Our target today is a HicB family protein from bacteria, possibly just one domain of it; proteins of this family usually serve as the antitoxin half of a toxin–antitoxin pair. Here is its chain.

Target sequence: MLEYKGYVGTVEPDEGAFIGRVVGLRDVITFEGETYREVEQAFRDSIDDYLAFCAERGEQPDRTFKGRIPLRLTPEVHRRAAARAEAEGLSLNQWIAKRIEAAVARP

The binder is a nanobody, and this is where we begin, numbering straight along the chain rather than by an antibody scheme.

Starting design: EVQLVESGGGVVQPGGSLRLSCVASRIISYFSSMAWYRQTPGNQRDWLATIQTVVAANYADSVKGRFTVSRDNAKNTVYLQMNSLRPEDTALYYCRDGATRYWGQGTLVTVSS

This is the structural model for those sequences.
């Protein structure tokens, strides 16, 4: 998983090379390279090119993630999360966000 | 469905130049990468070059400095300028849309004296 200037990219092997895509955008941004290091650089270059293109035309670049998601839980998980949040002095939303933050920080 | 049509292939002497074109049947995303590959019989396709929106391009080591990829989004066309051609560049050349991963039908380049 690649990250650059607030954009996230995924990479997979394809046809003897690596192909990547920026996730979470309406605009489709893809990139390729022979090695993982080359495709990582291609990711960064693609983002810089995209941003420069948008700026030159006075257009707003598509934003990747705004921090809002719809979430559906089983009634049991919902109840248990709410109880944990209350015990910690947090809103349910704050508690969930804290748990997700901890989870994505782990390797 | 996007259709990609490559053209410009032919027979050229070593050291010569050719310019390949790839025309898309409909407007592709300006931000989708467009790539060139080549294939010799019995082998997998080899990636050669990719171009992003305007400027960002990258190349396989085997063609770096000899091949240049460019695009004209007004014509839905991507180009591959091939200079200093060698016999080992003889292959069927394909373009590919990175977003849909569709292939063109290919155009044959033969480098022979």
């Amino acid at each position: 998983m690649l990250e650059y200037k607030g954009y996230v990219g995924t990479v997979e092997p394809d046809e003897g090379a690596f192909i990547g895509r920026v996730v979470g955008l309406r605009d489709v941004i893809t990139f390729e390279g022979e090695t993982y290091r080359e495709v990582e650089q291609a990711f960064r270059d693609s983002i810089d090119d995209y941003l420069a293109f948008c700026a030159e035309r006075g257009e707003q670049p598509d934003r990747t993630f705004k921090g809002r998601i719809p979430l559906r839980l089983t009634p049991e998980v919902h109840r248990r999360a709410a109880a944990r949040a209350e015990a910690e002095g947090l809103s349910l939303n704050q508690w969930i966000a804290k748990r997700i933050e901890a989870a994505v920080a782990r390797p | 469905e996007v259709q990609l049509v490559e053209s410009g292939g032919g027979v050229v002497q070593p050291g010569g130049s050719l310019r390949l074109s790839c025309v898309a049947s409909r407007i592709i995303s300006y931000f989708s990468s467009m790539a060139w590959y080549r294939q010799t019989p019995g082998n997998q396709r080899d990636w050669l070059a990719t171009i992003q929106t305007v400027v960002a391009a990258n190349y396989a080591d085997s063609v770096k400095g000899r091949f240049t990829v460019s695009r004209d989004n007004a014509k839905n066309t991507v180009y591959l300028q091939m200079n200093s051609l060698r016999p080992e560049d003889t292959a069927l050349y394909y373009c590919r849309d990175g977003a849909t991963r569709y292939w063109g039908q290919g155009t044959l380049v033969t480098v022979s004296s």

Let's look at how it sits. The first two CDR loops do much of the work, lying against a target strand around Thr30 to Glu34 and a helix that runs through Asp49 and Phe53. On the binder, Phe31 nestles among the target's Asp27, Ile29, Tyr50 and Phe53, while Thr50, Gln52 and Asn58 hydrogen-bond along the strand. CDR3 reaches a more acidic edge, where binder Arg96 pairs with Asp14 and binder Arg101 with Glu12. Keep in mind that all of this, the structures and the outcomes alike, is computer prediction, and nobody has tested it at the bench.

In the first round the mutations are S32I/V55K/R101N. In this variant, predicted recognition of the target is much poorer, so the starting design stays the current lead. Before the change, binder Ser32 shares a backbone hydrogen bond with Val28, Val55 only grazes Asp49, and Arg101 holds its salt bridge with Glu12 and rests on Ile19. Afterwards the model can't place the binder with confidence. Asn can't carry Arg's charge, but with three changes at once we can't say whether that is what hurts.

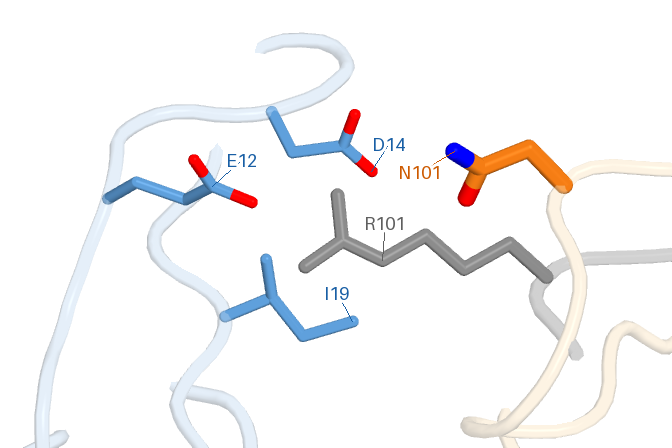
R101N laid onto the earlier pose, with the old side chain in gray, the new one in orange and the target's Glu12, Asp14 and Ile19 in blue. These views use one predicted model apiece and draw its polar contacts as dashes; the discussion ignores those that don't recur across predictions.

Next round, a single mutation, T50L. When it is introduced into the current lead, predicted binding declines, and the lead stays put. Binder Thr50 sits in CDR2, hydrogen-bonded to the target's Glu32 and resting against it. Leu gives the model no placement it trusts. The likely reason is polarity: a purely greasy side chain can't hydrogen-bond to that Glu.

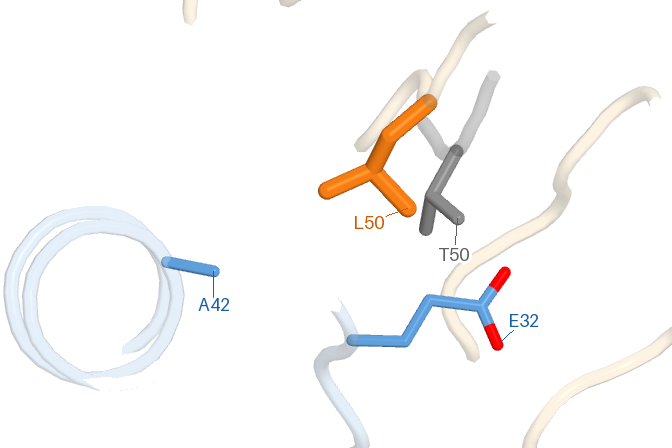
T50L beside the target's Glu32 and Ala42.

Now S29K/A99R/R101Y. Against the current lead, the modelled binding gives a large advantage to the lead, which we keep. Binder Ser29 makes only slight contact with Val28. Ala99, in CDR3, sits on that same Val28 and hydrogen-bonds through its backbone to Arg21, and Arg101 is the residue paired with Glu12. No reliable pose survives the three changes. One possible contributor is that A99R brings a positive charge close to the target's own Arg21, but the round doesn't isolate it.

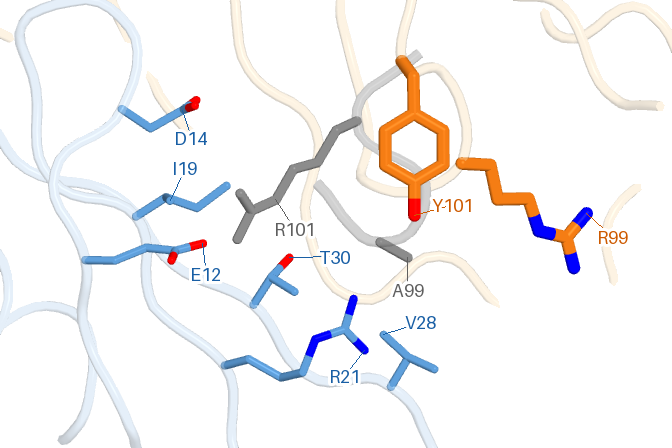
R101Y and A99R laid onto the earlier pose, near the target's Glu12, Asp14, Ile19, Arg21, Val28 and Thr30.

The next pair, A35S/N58V, is worth a look, because it is predicted to impair binding to the target. The lead is unchanged. Binder Ala35 lies at the margin, just brushing Glu32. Asn58, in CDR2, uses its side chain to hydrogen-bond to the backbone of Glu32. Val has no polar group to do that, which may be part of the cost, though A35S came along too and the model finds no dependable arrangement to inspect.

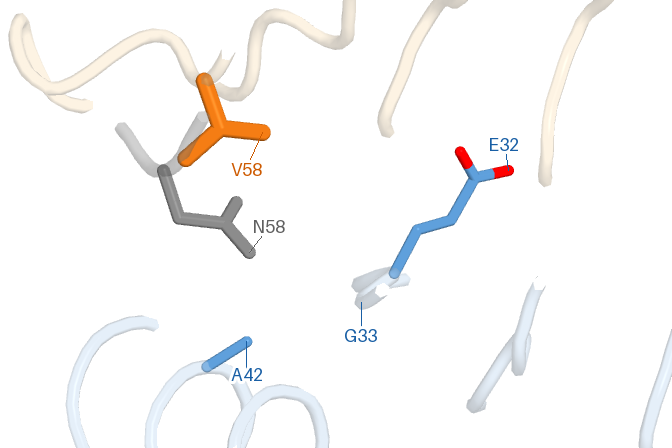
N58V near the target's Glu32, Gly33 and Ala42.

On to Y30V/T50D/V54I. In this variant, recognition of the target is predicted to be poorer, and again we hold on to the lead. Binder Tyr30 and Val54 both lean on the target's Phe53, Val54 also has a backbone hydrogen bond to Asp49, and Thr50 is back at Glu32. The model loses its grip on the pose. I'd suspect T50D, since it sets a negative charge against a negative Glu, but that is inference from a triple change.

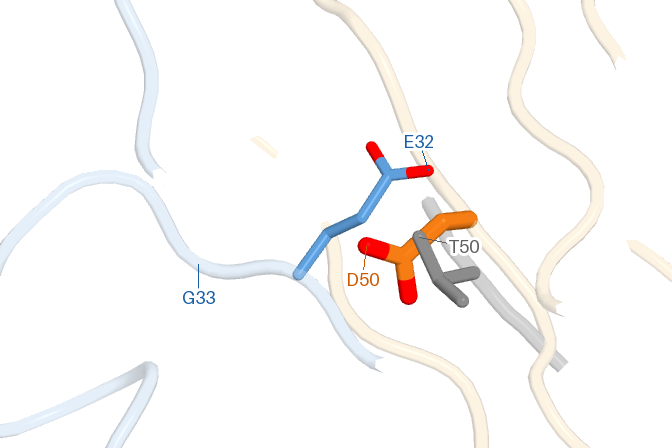
T50D facing the target's Glu32 and Gly33.

Then F31Y/V55G. When these are introduced into the current lead, predicted binding improves, and the pair becomes the new lead. Tyr31 keeps its place against Asp27, Tyr50 and Phe53, gives up Ile29, and gains a hydrogen bond to Glu59. Gly55 now hydrogen-bonds to Asp49 through its backbone, where Val55 had little contact. Nearby, binder Gln52 and Val54 settle against Asp49, while Gln52 leaves the target's Phe31 and Ala56 leaves Asp45. Plausibly Tyr helps by keeping the aromatic ring and adding a polar hydroxyl, but the two mutations arrive together.

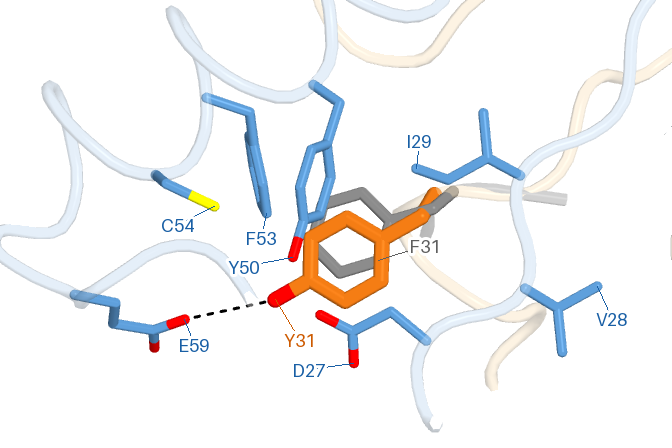
F31Y among the target's Asp27, Val28, Ile29, Tyr50, Phe53, Cys54 and Glu59.

From that lead we try V54A alone. Against the current lead, the predicted binding gives the advantage to the variant, so we carry it forward. Ala54 does what Val54 did, with a backbone hydrogen bond to Asp49 and contact with Asp49 and Phe53. Elsewhere contacts are even lost: binder Tyr30 comes off Phe53, and Ala99 drops its hydrogen bond to Arg21. So the contact list doesn't explain the gain; perhaps a smaller side chain simply fits more easily here.

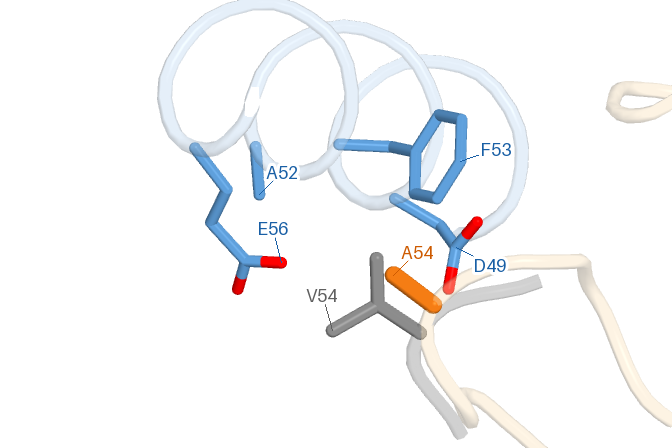
V54A near the target's Asp49, Ala52, Phe53 and Glu56.

Y31E/S33F is worth a look, because it is predicted to impair binding badly. The lead stays. Binder Tyr31 has been resting on Asp27, Ile29, Tyr50 and Phe53, and Ser33 on Thr30. With both replaced, the model commits to no pose. Glu at 31 would sit close to the target's negative Asp27, so charge repulsion is a reasonable suspect, though S33F also adds a lot of bulk.

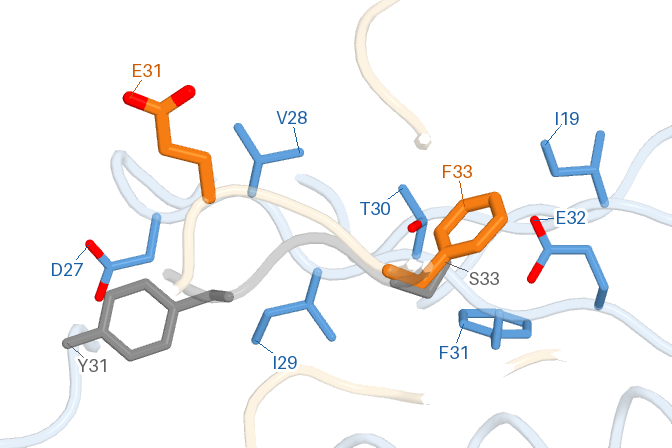
Y31E and S33F laid onto the earlier pose, near the target's Ile19, Asp27, Val28, Ile29, Thr30, Phe31 and Glu32.

Staying in the same two loops, S33A/T53I. In this variant, recognition of the target is predicted to be better, and it becomes the current lead. Ala33 touches Thr30 more lightly than Ser33 did. Ile53 keeps Thr53's backbone hydrogen bond to Asp49 and its contact with Phe53. A greasier side chain against that Phe is a likely help, but we can't separate it from S33A.

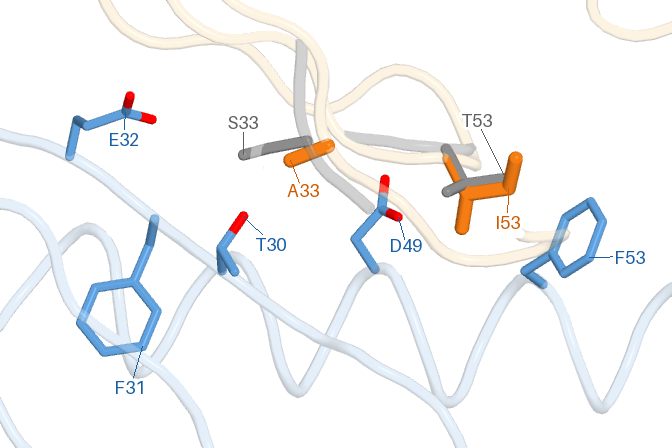
T53I and S33A near the target's Thr30, Phe31, Glu32, Asp49 and Phe53.

Over in CDR3 we have R96K/A99G. When this pair is introduced into the current lead, predicted binding declines, and the lead remains. Lys96 keeps the salt bridge with Asp14 that Arg96 made. Gly99 recovers a backbone hydrogen bond to Arg21 but leaves Val28, and binder Arg101 comes away from Ile19. Gly has no side chain to lay against Val28, which may matter here.

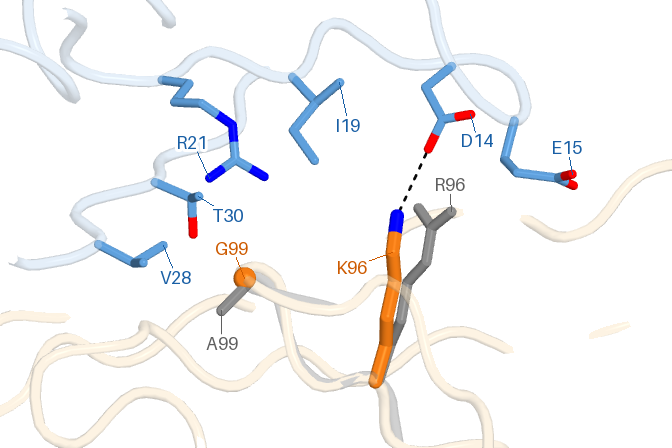
A99G and R96K near the target's Asp14, Glu15, Ile19, Arg21, Val28 and Thr30.

N58D/A99S comes next. Against the current lead, the predicted binding favors the lead by a wide margin, so nothing is carried forward. Asn58 was holding the backbone of Glu32, and Ala99 was sitting on Val28; now there is no trustworthy pose. Asp at 58 would bring a negative charge toward Glu32, a plausible penalty, with A99S as an unseparated companion.

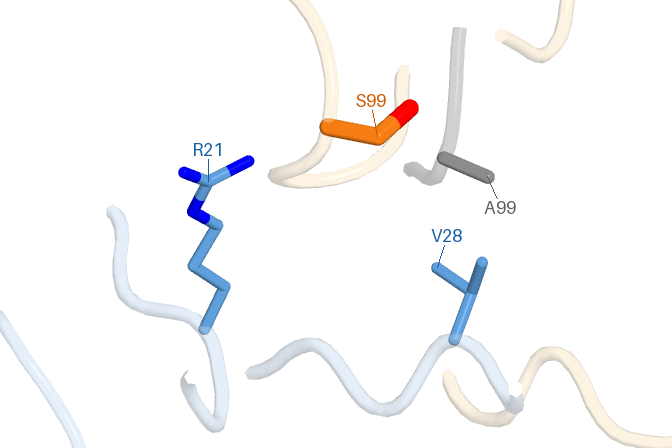
A99S near the target's Arg21 and Val28.

Back to CDR1 with Y30N/A33V. It is worth a look, because it is predicted to impair binding to the target, and we keep the lead. Tyr30 was only skimming Phe53 and Arg57; Asn30 skims Asp27 instead. Val33 makes light contact with Val28, Ile29 and Thr30, and binder Arg101 loses Ile19. These are small shifts, and they don't really account for the drop.

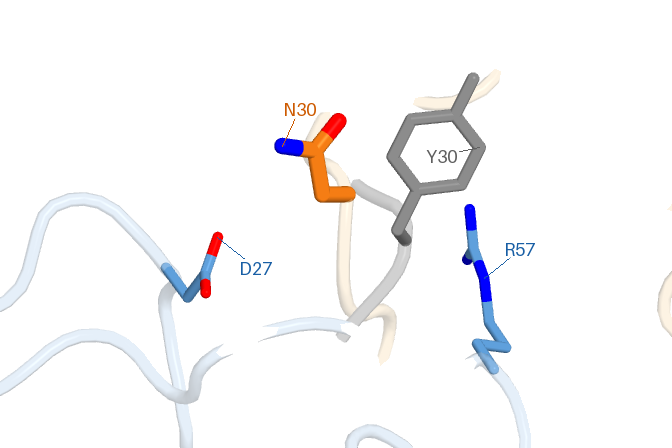
Y30N near the target's Asp27 and Arg57.

Same position, one mutation, Y30R. In this variant, predicted recognition of the target is intact, about level with the current lead, which therefore stays. Tyr30's light touches on Phe53 and Arg57 give way to a salt bridge between Arg30 and Glu59. Opposite charges make that sensible, yet on its own it brings no predicted gain.

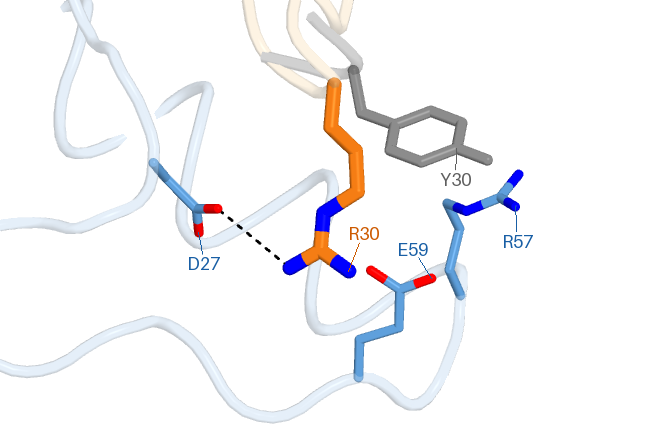
Y30R near the target's Asp27, Arg57 and Glu59.

Now Y30T/Y31R/A99Y. When all three go into the current lead, predicted binding holds steady, and the lead is kept. Thr30 finds no lasting partner. Tyr31 had Asp27, Tyr50, Phe53 and Cys54 around it and a hydrogen bond to Glu59; Arg31 stays by Asp27 and Phe53 and forms salt bridges with Asp27 and Glu59. Tyr99 still lies on Val28. The new charge pairs may offset the lost aromatic contact.

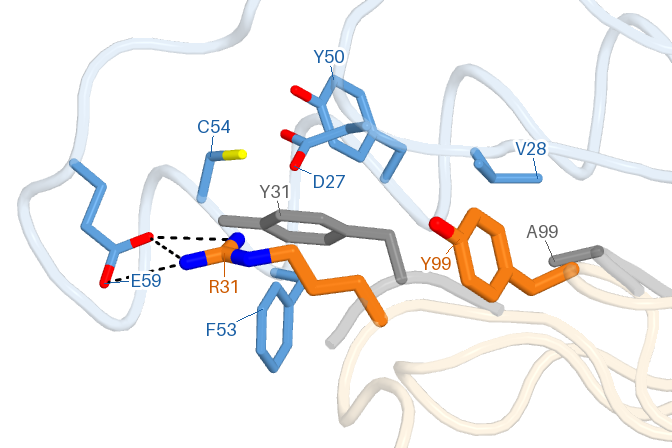
Y31R and A99Y near the target's Asp27, Val28, Tyr50, Phe53, Cys54 and Glu59.

Next, Y30R returns in company, as Y30R/T100S/R101G. Against the current lead, the predicted binding gives the advantage to the variant, and this is our new lead. Arg30 now forms salt bridges with Asp27 and Glu59, hydrogen-bonds to Tyr50 and the backbone of Gln60, and rests on Phe53. Tyr31 trades Asp27 and its Glu59 hydrogen bond for Ile29 and hydrogen bonds to Asp49 and the backbone of Ser46. On the debit side, Gly101 gives up the salt bridge with Glu12 and the contact with Ile19, and Ala54 leaves Phe53. Position 100 has no steady contact either way. Arg30's charge pairs probably help, but Y30R alone was level, so the gain belongs to the combination.

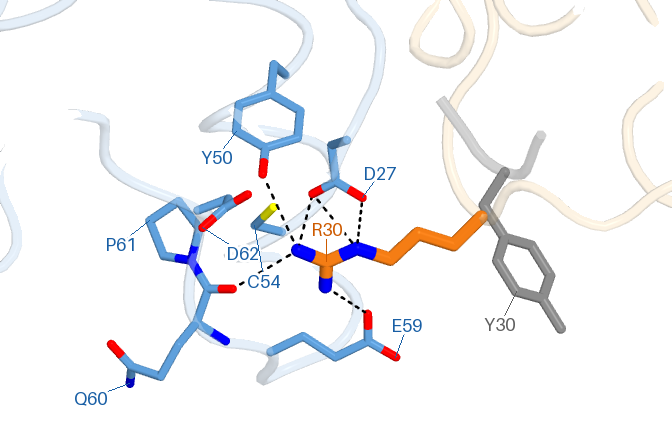
Y30R near the target's Asp27, Tyr50, Cys54, Glu59, Gln60, Pro61 and Asp62.

And Y31K/G98N. In this variant, predicted recognition of the target is poorer, so the lead stands. Lys31 makes salt bridges with Asp27 and Glu59, but the contacts with Ile29, Asp49 and Tyr50 go, along with Tyr31's hydrogen bonds. Asn98 gains hydrogen bonds to Thr30 and Glu32. Meanwhile Arg30 loses its salt bridge with Asp27 and its hydrogen bond to Tyr50. Perhaps two positive side chains are competing for the same acids.

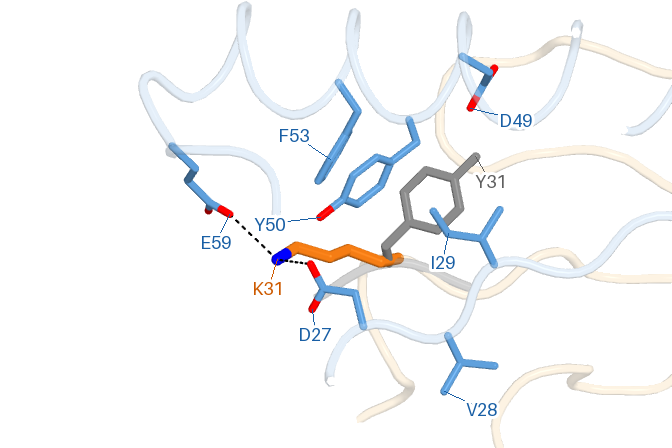
Y31K near the target's Asp27, Val28, Ile29, Asp49, Tyr50, Phe53 and Glu59.

That leaves the Y30R/T100S/R101G variant as the best design overall, predicted to be far better than the one we started from.

Final design: EVQLVESGGGVVQPGGSLRLSCVASRIISRYSAMAWYRQTPGNQRDWLATIQIAGAANYADSVKGRFTVSRDNAKNTVYLQMNSLRPEDTALYYCRDGASGYWGQGTLVTVSS

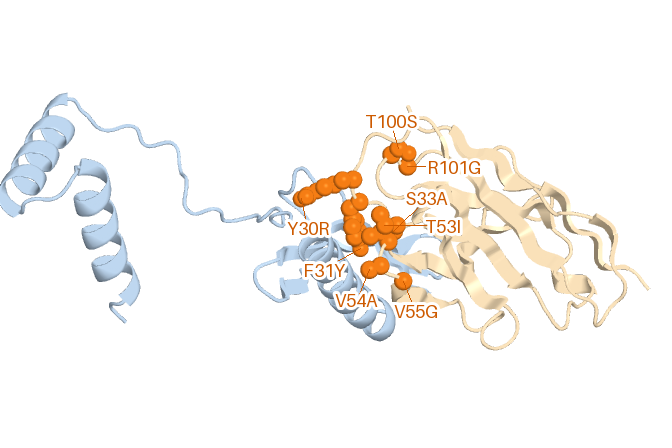
The whole final complex, with the target in pale blue, the binder in pale orange and the side chains that differ from the start as orange spheres.

So what does this target want from a binder? It offers acids, Asp27, Glu32, Asp49 and Glu59, around a greasy spot at Phe53. At position 30 the predictions favor Arg, at least alongside the CDR3 changes, and at 31 a Tyr, which combines a ring with a polar group. Position 50 wants a small polar residue: Thr beats Leu in a clean comparison. Asn58 looks worth keeping for its hold on the strand, since both replacements lost, though each had a companion. Along 53 to 56, backbone hydrogen bonds to Asp49 carry much of the contact, and the predictions favor Ile at 53, a small Ala at 54, clearly over Val, and Gly at 55. Ala suits 33, while the larger Val and Phe appeared only in losing combinations. At 99, Ala remains the safe choice; Tyr was tolerated in a mixture. Arg101 seems dispensable, at least when Arg30 is in place.

What to avoid, as far as the predictions go, is negative charge at 31, 50 or 58, facing the target's own acids, and probably a second positive charge at 31 once Arg30 is there. Those warnings all come from combined mutations, so hold them a little loosely.